Designing a nanobody against cytochrome c

The target is cytochrome c from Bacteria candidate phyla: MRGSGGRRAVTRRGAVAGRLLVLLVAALASDGAGADATAQSQIARGRALYVQYCFACHLPGSVGPELTREVLAGMGTARNLFNFIRTAMPQNAPGSLTDQEYWDILAHMLVEAGLLPAEMRPGPETADSIRLAP

The starting nanobody, numbered sequentially like the target: QVQLQESGGGLVQAGGSLRLSCAASGNISIDYVMGWYRQAPGKERELVAGITLLGNTNYADSVKGRFTISRDNAKNTVYLQMNSLKPEDTAVYYCAVIEYLGRLSGGYYTYWGQGTQVTVSS

Backbone model:
């Protein structure tokens, strides 16, 4: 999926009104048969944390690289990705979030990238078994 | 649906200061960042500074220590204090609101202001 950022003129998008994120979060919490409410809560917390700590730097043309599916999958496992972001991110305050907050961000990023099913709960117990394959 | 009103640009001598303002109005979700970008003639638009709703900031390396972004949430307004200005800071400065839409929604959506000229003479 290509981002739509960059040198765009001020434009109006007719779909903006239909993109109330609060409703989208609720829809994700009820997605699929057997979806784990704890997993959906983790993804939602991760989204909020991503917006506050990650998003501004990882936009196209910003100070950090775009977080594409390929970049994330290149980490190999959820353990490797967690270890990297836990020690190196946010770049201006490395390691400043709690471990659980890093797991929450990781869940959001991997589900958004299509690398993790929404019912999976990344954490210390699952870190090595979650393989990030293209 | 989002309107951005920029102000505060102008001509200033090297070493001087300017303060830019950008008031945002309209219907924005809570999942956004605001920021300032700039574009010098013949160059691509580049990030200058960004700020989140909770006040987390980021800066391009070229302006760190000289520029400060801040916001007034009650007025939905961001400010860029530009100190120790250099001729290479000369550019059109654009306010931006960048909504996070997630991957399922196309990633993000950017609203741009019309731009305000900053010119730094030597």
């Amino acid at each position: 999926m290509r981002g739509s950022g960059g040198r765009r003129a001020v434009t109006r998008r007719g779909a903006v009104a239909g993109r109330l994120l609060v409703l989208l979060v609720a829809a994700l919490a009820s997605d699929g048969a057997g979806a784990d409410a704890t997993a959906q809560s983790q993804i939602a917390r991760g989204r909020a944390l991503y917006v506050q700590y990650c998003f501004a730097c990882h936009l196209p043309g910003s100070v950090g690289p775009e977080l594409t599916r390929e970049v994330l999958a290149g980490m190999g496992t959820a353990r490797n990705l967690f270890n990297f972001i836990r020690t190196a991110m946010p770049q201006n305050a490395p390691g400043s979030l709690t471990d659980q907050e890093y797991w929450d961000i990781l869940a959001h990023m991997l589900v958004e990238a299509g690398l993790l099913p929404a019912e999976m709960r990344p954490g210390p117990e699952t870190a090595d078994s979650i393989r990030l394959a293209p | 649906q989002v309107q951005l009103q920029e102000s505060g640009g102008g001509l200033v001598q090297a070493g001087g200061s300017l303060r830019l303002s950008c008031a945002a109005s309209g219907n924005i979700s809570i999942d956004y960042v605001m920021g300032w970008y700039r574009q010098a003639p013949g160059k691509e638009r580049e990030l200058v500074a960004g700020i989140t709703l909770l006040g987390n900031t980021n800066y391009a390396d070229s302006v760190k220590g000289r520029f400060t972004i801040s916001r007034d949430n009650a007025k939905n307004t961001v400010y860029l204090q530009m100190n120790s200005l250099k001729p290479e800071d000369t550019a059109v400065y654009y306010c931006a609101v960048i909504e996070y839409l997630g991957r399922l929604s196309g990633g993000y959506y950017t609203y741009w202001g019309q731009g305000t000229q900053v010119t730094v003479s030597s």

Every structure here, and every gain or loss in binding, is computed rather than measured.

Trial 1 makes the change Tyr100→Met in CDR3 of the starting binder, our baseline. The tyrosine lies against the target's Arg47, Tyr50, Val51, Phe55 and His108, with a hydrogen bond to His108 and a backbone hydrogen bond to Arg47. How would you summarise the consequence for binding?

Result: Greatly reduced binding is predicted. The binder shifts, losing those hydrogen bonds and the His108 contact. A flexible methionine probably cannot replace a broad ring with a polar tip.

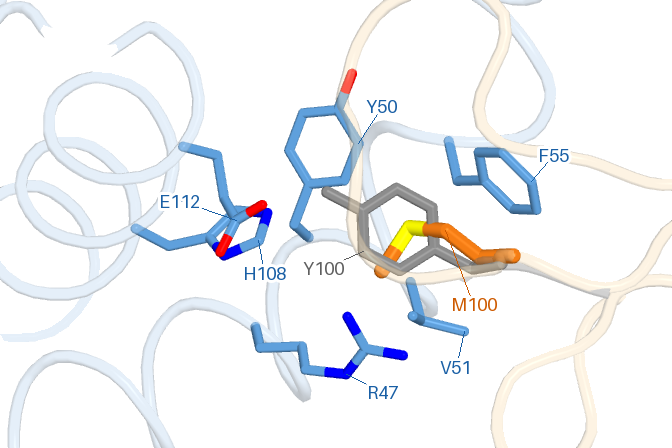
Tyr100→Met, with the old side chain gray, the new one orange, and target residues including Arg47 and His108 blue. In every panel, a dashed line is a polar contact in that particular model; the text goes by what most predictions agree on, which may be fewer bonds.

Trial 2 is Asp31→Gly in CDR1. The aspartate forms a salt bridge with target Arg47 and touches Val51. Should we consider this a downgrade from the baseline?

Result: Yes, a large predicted downgrade. The pose moves, and glycine only grazes Val51. Losing the charge pair is the likely cost.

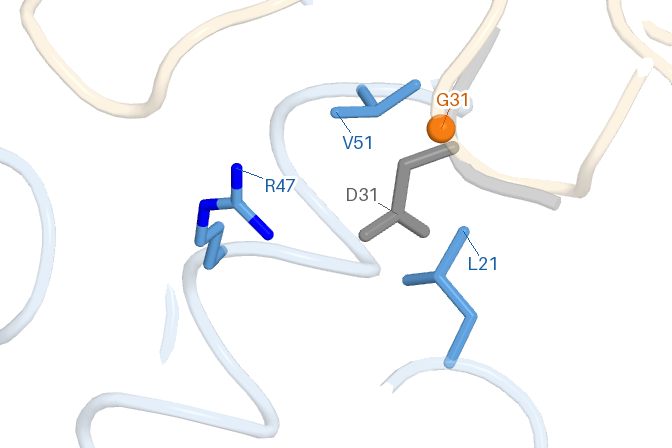
Asp31→Gly beside target Arg47 and Val51.

Trial 3 is Val33→Lys in CDR1, where valine rests against target Phe55 and Ala56. What does this do to affinity?

Result: It lowers predicted affinity sharply. Lysine keeps only Ala56, and the displaced binder loses Thr57's backbone hydrogen bond to target Asn92 and Asn58's contact with target Cys57. A long, charged side chain seems ill suited to this nonpolar patch.

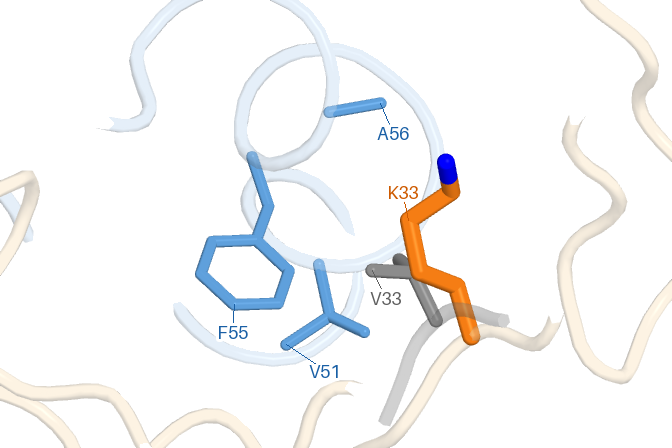
Val33→Lys beside target Val51, Phe55 and Ala56.

Trial 4 is Tyr100→Leu, replacing the CDR3 ring that spans target Arg47, Phe55 and His108 with a branched hydrocarbon. Would it strengthen the grip?

Result: No, the modelled grip is far weaker. In a shifted pose, leucine keeps the backbone bond to Arg47 but misses target Tyr50 and His108. Apparently that bond and hydrophobicity are not enough.

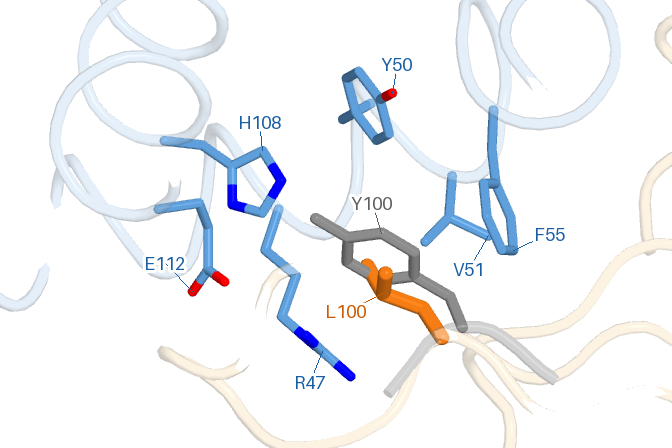
Tyr100→Leu among target Arg47, Tyr50, Phe55 and His108.

Trial 5 is Tyr32→Gly in CDR1, where the tyrosine merely brushes target Val51. Will the binder engage more strongly?

Result: No, less strongly, by prediction. Glycine makes no lasting contact and the pose moves, separating binder Asp31 from target Val51 and binder Val33 from target Ala56. The tyrosine may brace the loop that positions these neighbours.

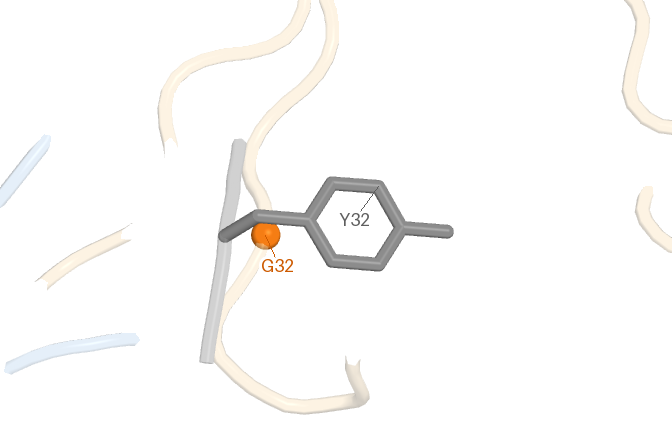
Tyr32→Gly, with no target residue near enough to be drawn.

Trial 6 is Ile98→Met in CDR3. The isoleucine sits against target Phe55 and Leu59. Is this change neutral for binding?

Result: No, it is predicted to be detrimental. Methionine touches the same residues, but the binder shifts: its Ser105 gains a hydrogen bond to target Glu66, while its Leu54 loses a backbone bond to target Gln52. The stiffer, branched isoleucine may seat the binder better.

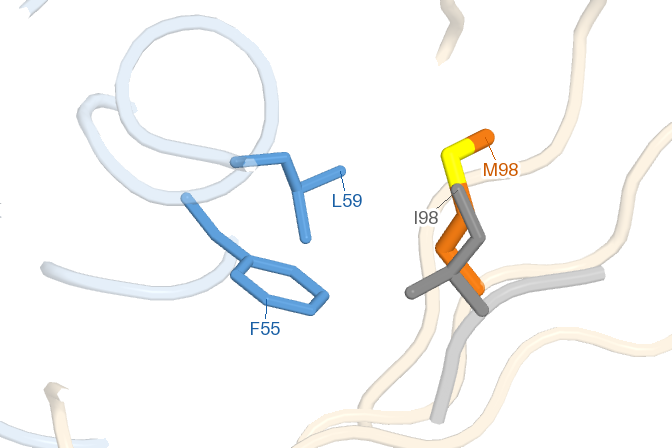
Ile98→Met beside target Phe55 and Leu59.

Trial 7 is Tyr100→Ile, at the CDR3 position that hydrogen-bonds to target Arg47 and His108. What, in brief, is the consequence?

Result: Much reduced binding is expected. No reliable bound arrangement emerges, so there are no contacts to explain the loss.

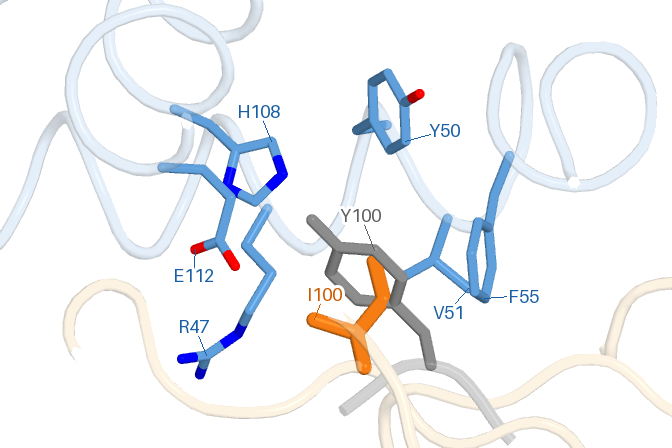
Tyr100→Ile with target Arg47, Tyr50, Phe55 and His108.

Trial 8 is Asp31→Phe, putting a ring where the CDR1 aspartate meets target Arg47 and Val51. Would you call it a downgrade?

Result: Yes, a steep one in the prediction. Phenylalanine touches target Arg47, Ala48 and Val51. As the pose shifts, binder Ser105 gains a hydrogen bond to target Glu66, and binder Asn58 leaves target Cys57. Added nonpolar contact seemingly cannot repay the lost salt bridge.

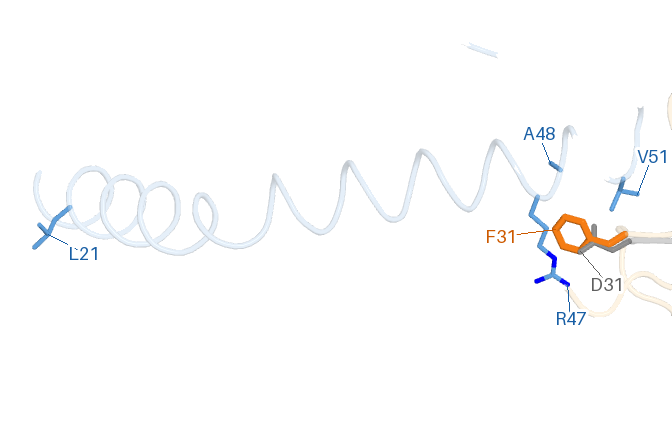
Asp31→Phe beside target Arg47, Ala48 and Val51.

Trial 9 is Tyr100→Phe, removing just the hydroxyl from the CDR3 residue bonded to target Arg47 and His108. What happens to affinity?

Result: Computed affinity falls a long way. The ring keeps the same neighbours, but the pose shifts and the hydrogen bonds disappear. This suggests that the hydroxyl, probably through His108, holds the ring in register.

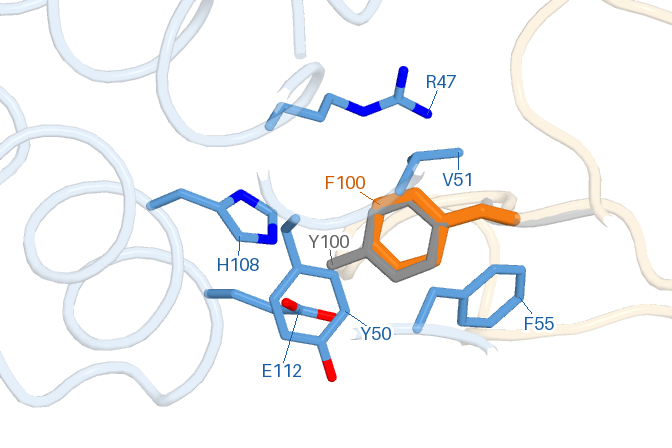
Tyr100→Phe among target Arg47, Tyr50, Phe55 and His108.

Trial 10 is Tyr100→Arg, placing a long hydrogen-bond donor where the CDR3 tyrosine reaches from target Arg47 to His108. Would that tighten the grip?

Result: No, it greatly weakens the predicted grip. The binder's placement is too uncertain to read contacts from, though a positive charge beside Arg47 could be unfavorable.

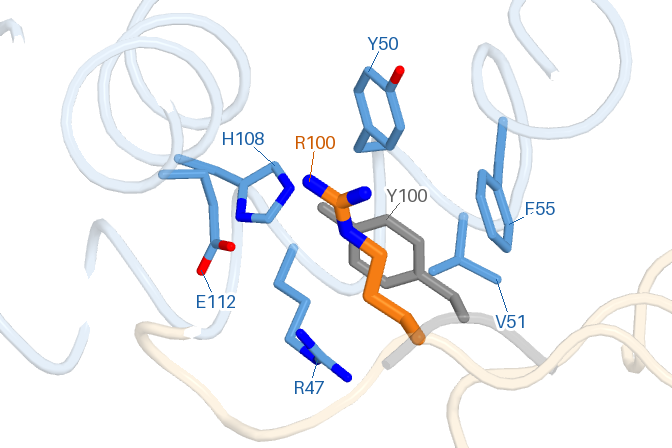
Tyr100→Arg with target Arg47, His108 and Glu112.

Trial 11 is Asp31→Trp in CDR1, exchanging the partner of target Arg47 and Val51 for the largest aromatic side chain. Will it engage the target more strongly?

Result: No, far less strongly, as modelled. Tryptophan lies along target Arg47, Ala48 and Val51 in an altered pose. Like glycine and phenylalanine, it lacks the negative charge this site appears to want.

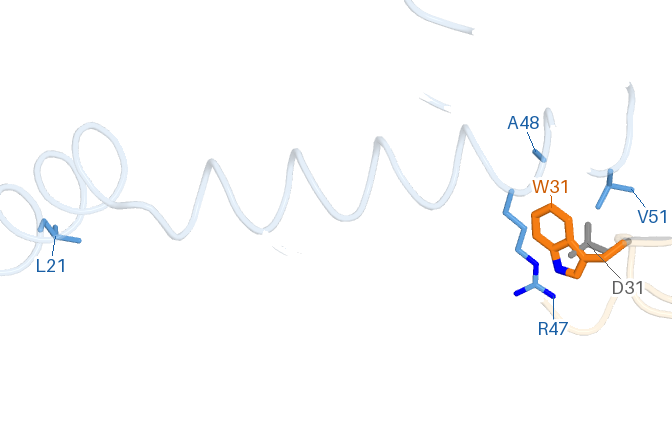
Asp31→Trp beside target Arg47, Ala48 and Val51.

Trial 12 is Tyr108→His in the binder's CDR3, a position distinct from the target's own His108. The tyrosine contacts target Phe55 and the loop residues Leu59 and Pro60. Is this a neutral change?

Result: No, it is predicted to be beneficial, and this design becomes the baseline. Histidine keeps those contacts, and binder Ser105 now nestles against target Leu67. The smaller ring may let CDR3 settle closer.

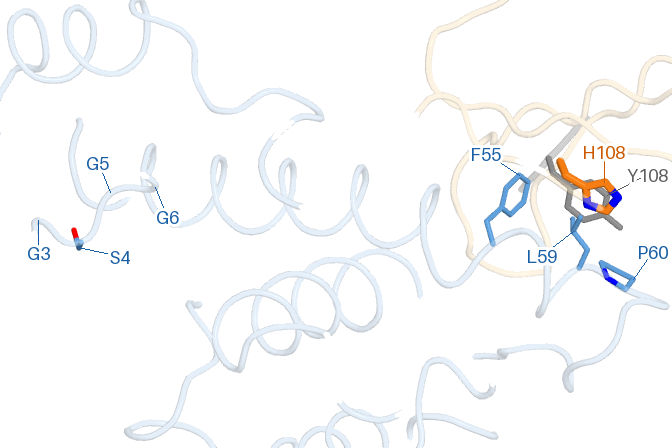
Binder Tyr108→His beside target Phe55, Leu59 and Pro60.

Trial 13 adds Val33→Ala to this baseline, trimming the CDR1 side chain that meets target Phe55 and Ala56. How would you sum up the effect?

Result: Strongly reduced binding is predicted. Alanine scarcely reaches Phe55. Binder Leu104 loses target Glu112, and binder Ser105 trades hydrogen bonds to the backbone of target His58 and Leu67 for one to Glu66. Taken with lysine, this suggests a need for nonpolar bulk of about valine's size.

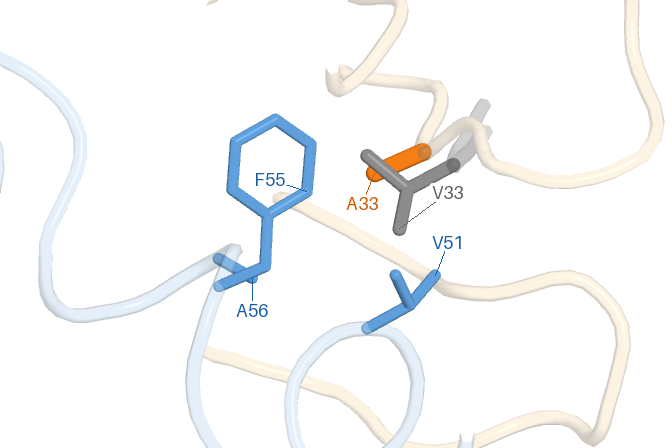
Val33→Ala beside target Val51, Phe55 and Ala56.

Trial 14 is Leu54→Ile in CDR2. In the current baseline, the leucine simply leans on target Gln52. Should this count as a downgrade?

Result: No, a predicted upgrade, and it joins Tyr108→His in the baseline. Isoleucine touches target Tyr53 as well as Gln52, and both it and binder Leu53 gain backbone hydrogen bonds to Gln52. Branching nearer the backbone may steady the loop against this helical surface.

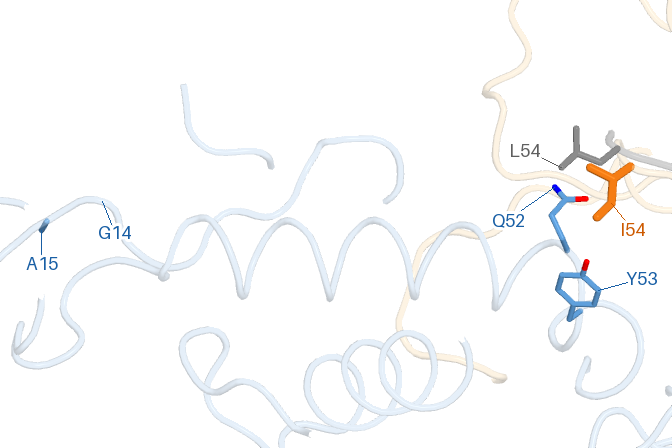
Leu54→Ile beside target Gln52 and Tyr53.

Trial 15 is Leu101→Pro in CDR3, where the leucine makes only glancing contact with target Arg47. What does it do to affinity?

Result: It lowers expected affinity greatly, so the baseline stands. Proline skims target Arg47 and Phe55. Binder Tyr100 and Arg103 lose their backbone hydrogen bonds to target Arg47 and Glu112 respectively, and binder Leu104 parts from Glu112. Binder Ser105 gains contact with target Thr68, and binder Gly106 a backbone bond to target Glu66. Proline's constrained backbone probably reshapes the loop.

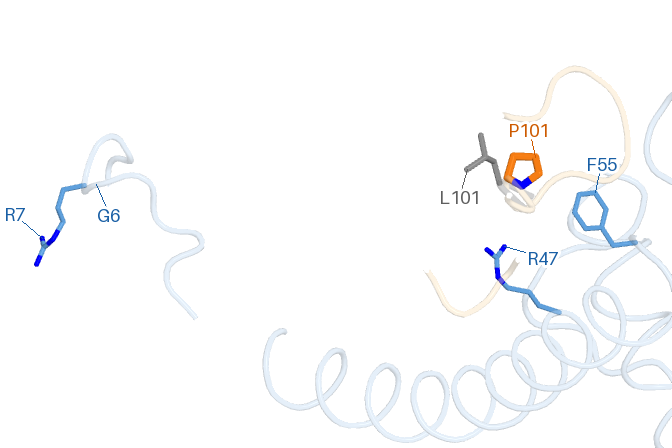
Leu101→Pro beside target Arg47 and Phe55.

The best design overall carries Tyr108→His and Leu54→Ile, and is predicted to bind better than the start, with a confidently modelled interface: QVQLQESGGGLVQAGGSLRLSCAASGNISIDYVMGWYRQAPGKERELVAGITLIGNTNYADSVKGRFTISRDNAKNTVYLQMNSLKPEDTAVYYCAVIEYLGRLSGGHYTYWGQGTQVTVSS

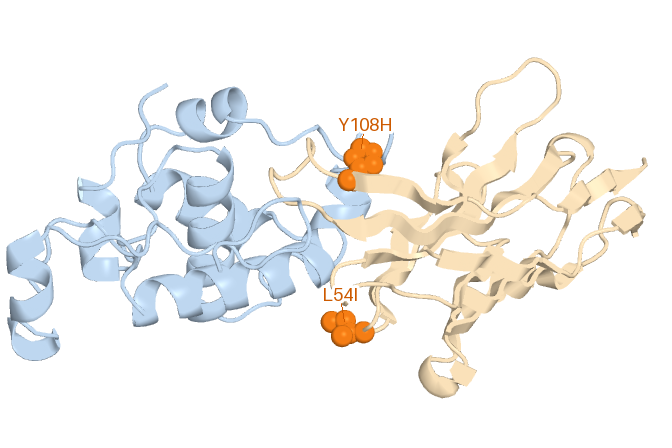
The final complex, with the target pale blue, the binder pale orange and the side chains that differ from the start as orange spheres.

What, then, does this target want? The predictions favor a negative charge at binder position 31, facing target Arg47, and tyrosine at position 100, with both its ring and its hydroxyl. Around target Phe55, they favor the binder's branched, nonpolar Val33 and Ile98, and histidine over tyrosine at binder position 108. Against target Gln52 and Tyr53, they favor isoleucine at position 54, supported by CDR2 hydrogen bonds. Binder Arg103, Leu104 and Ser105 extend the interface toward target Leu67 and Glu112, though no trial varies them.

The predictions disfavor trading the polar contacts at positions 31 and 100 for hydrophobic bulk, placing a positive charge at 33 or 100, and shrinking Val33. They also warn against glycine at 32 and proline at 101, where residues that hardly meet the target may keep their neighbours in place.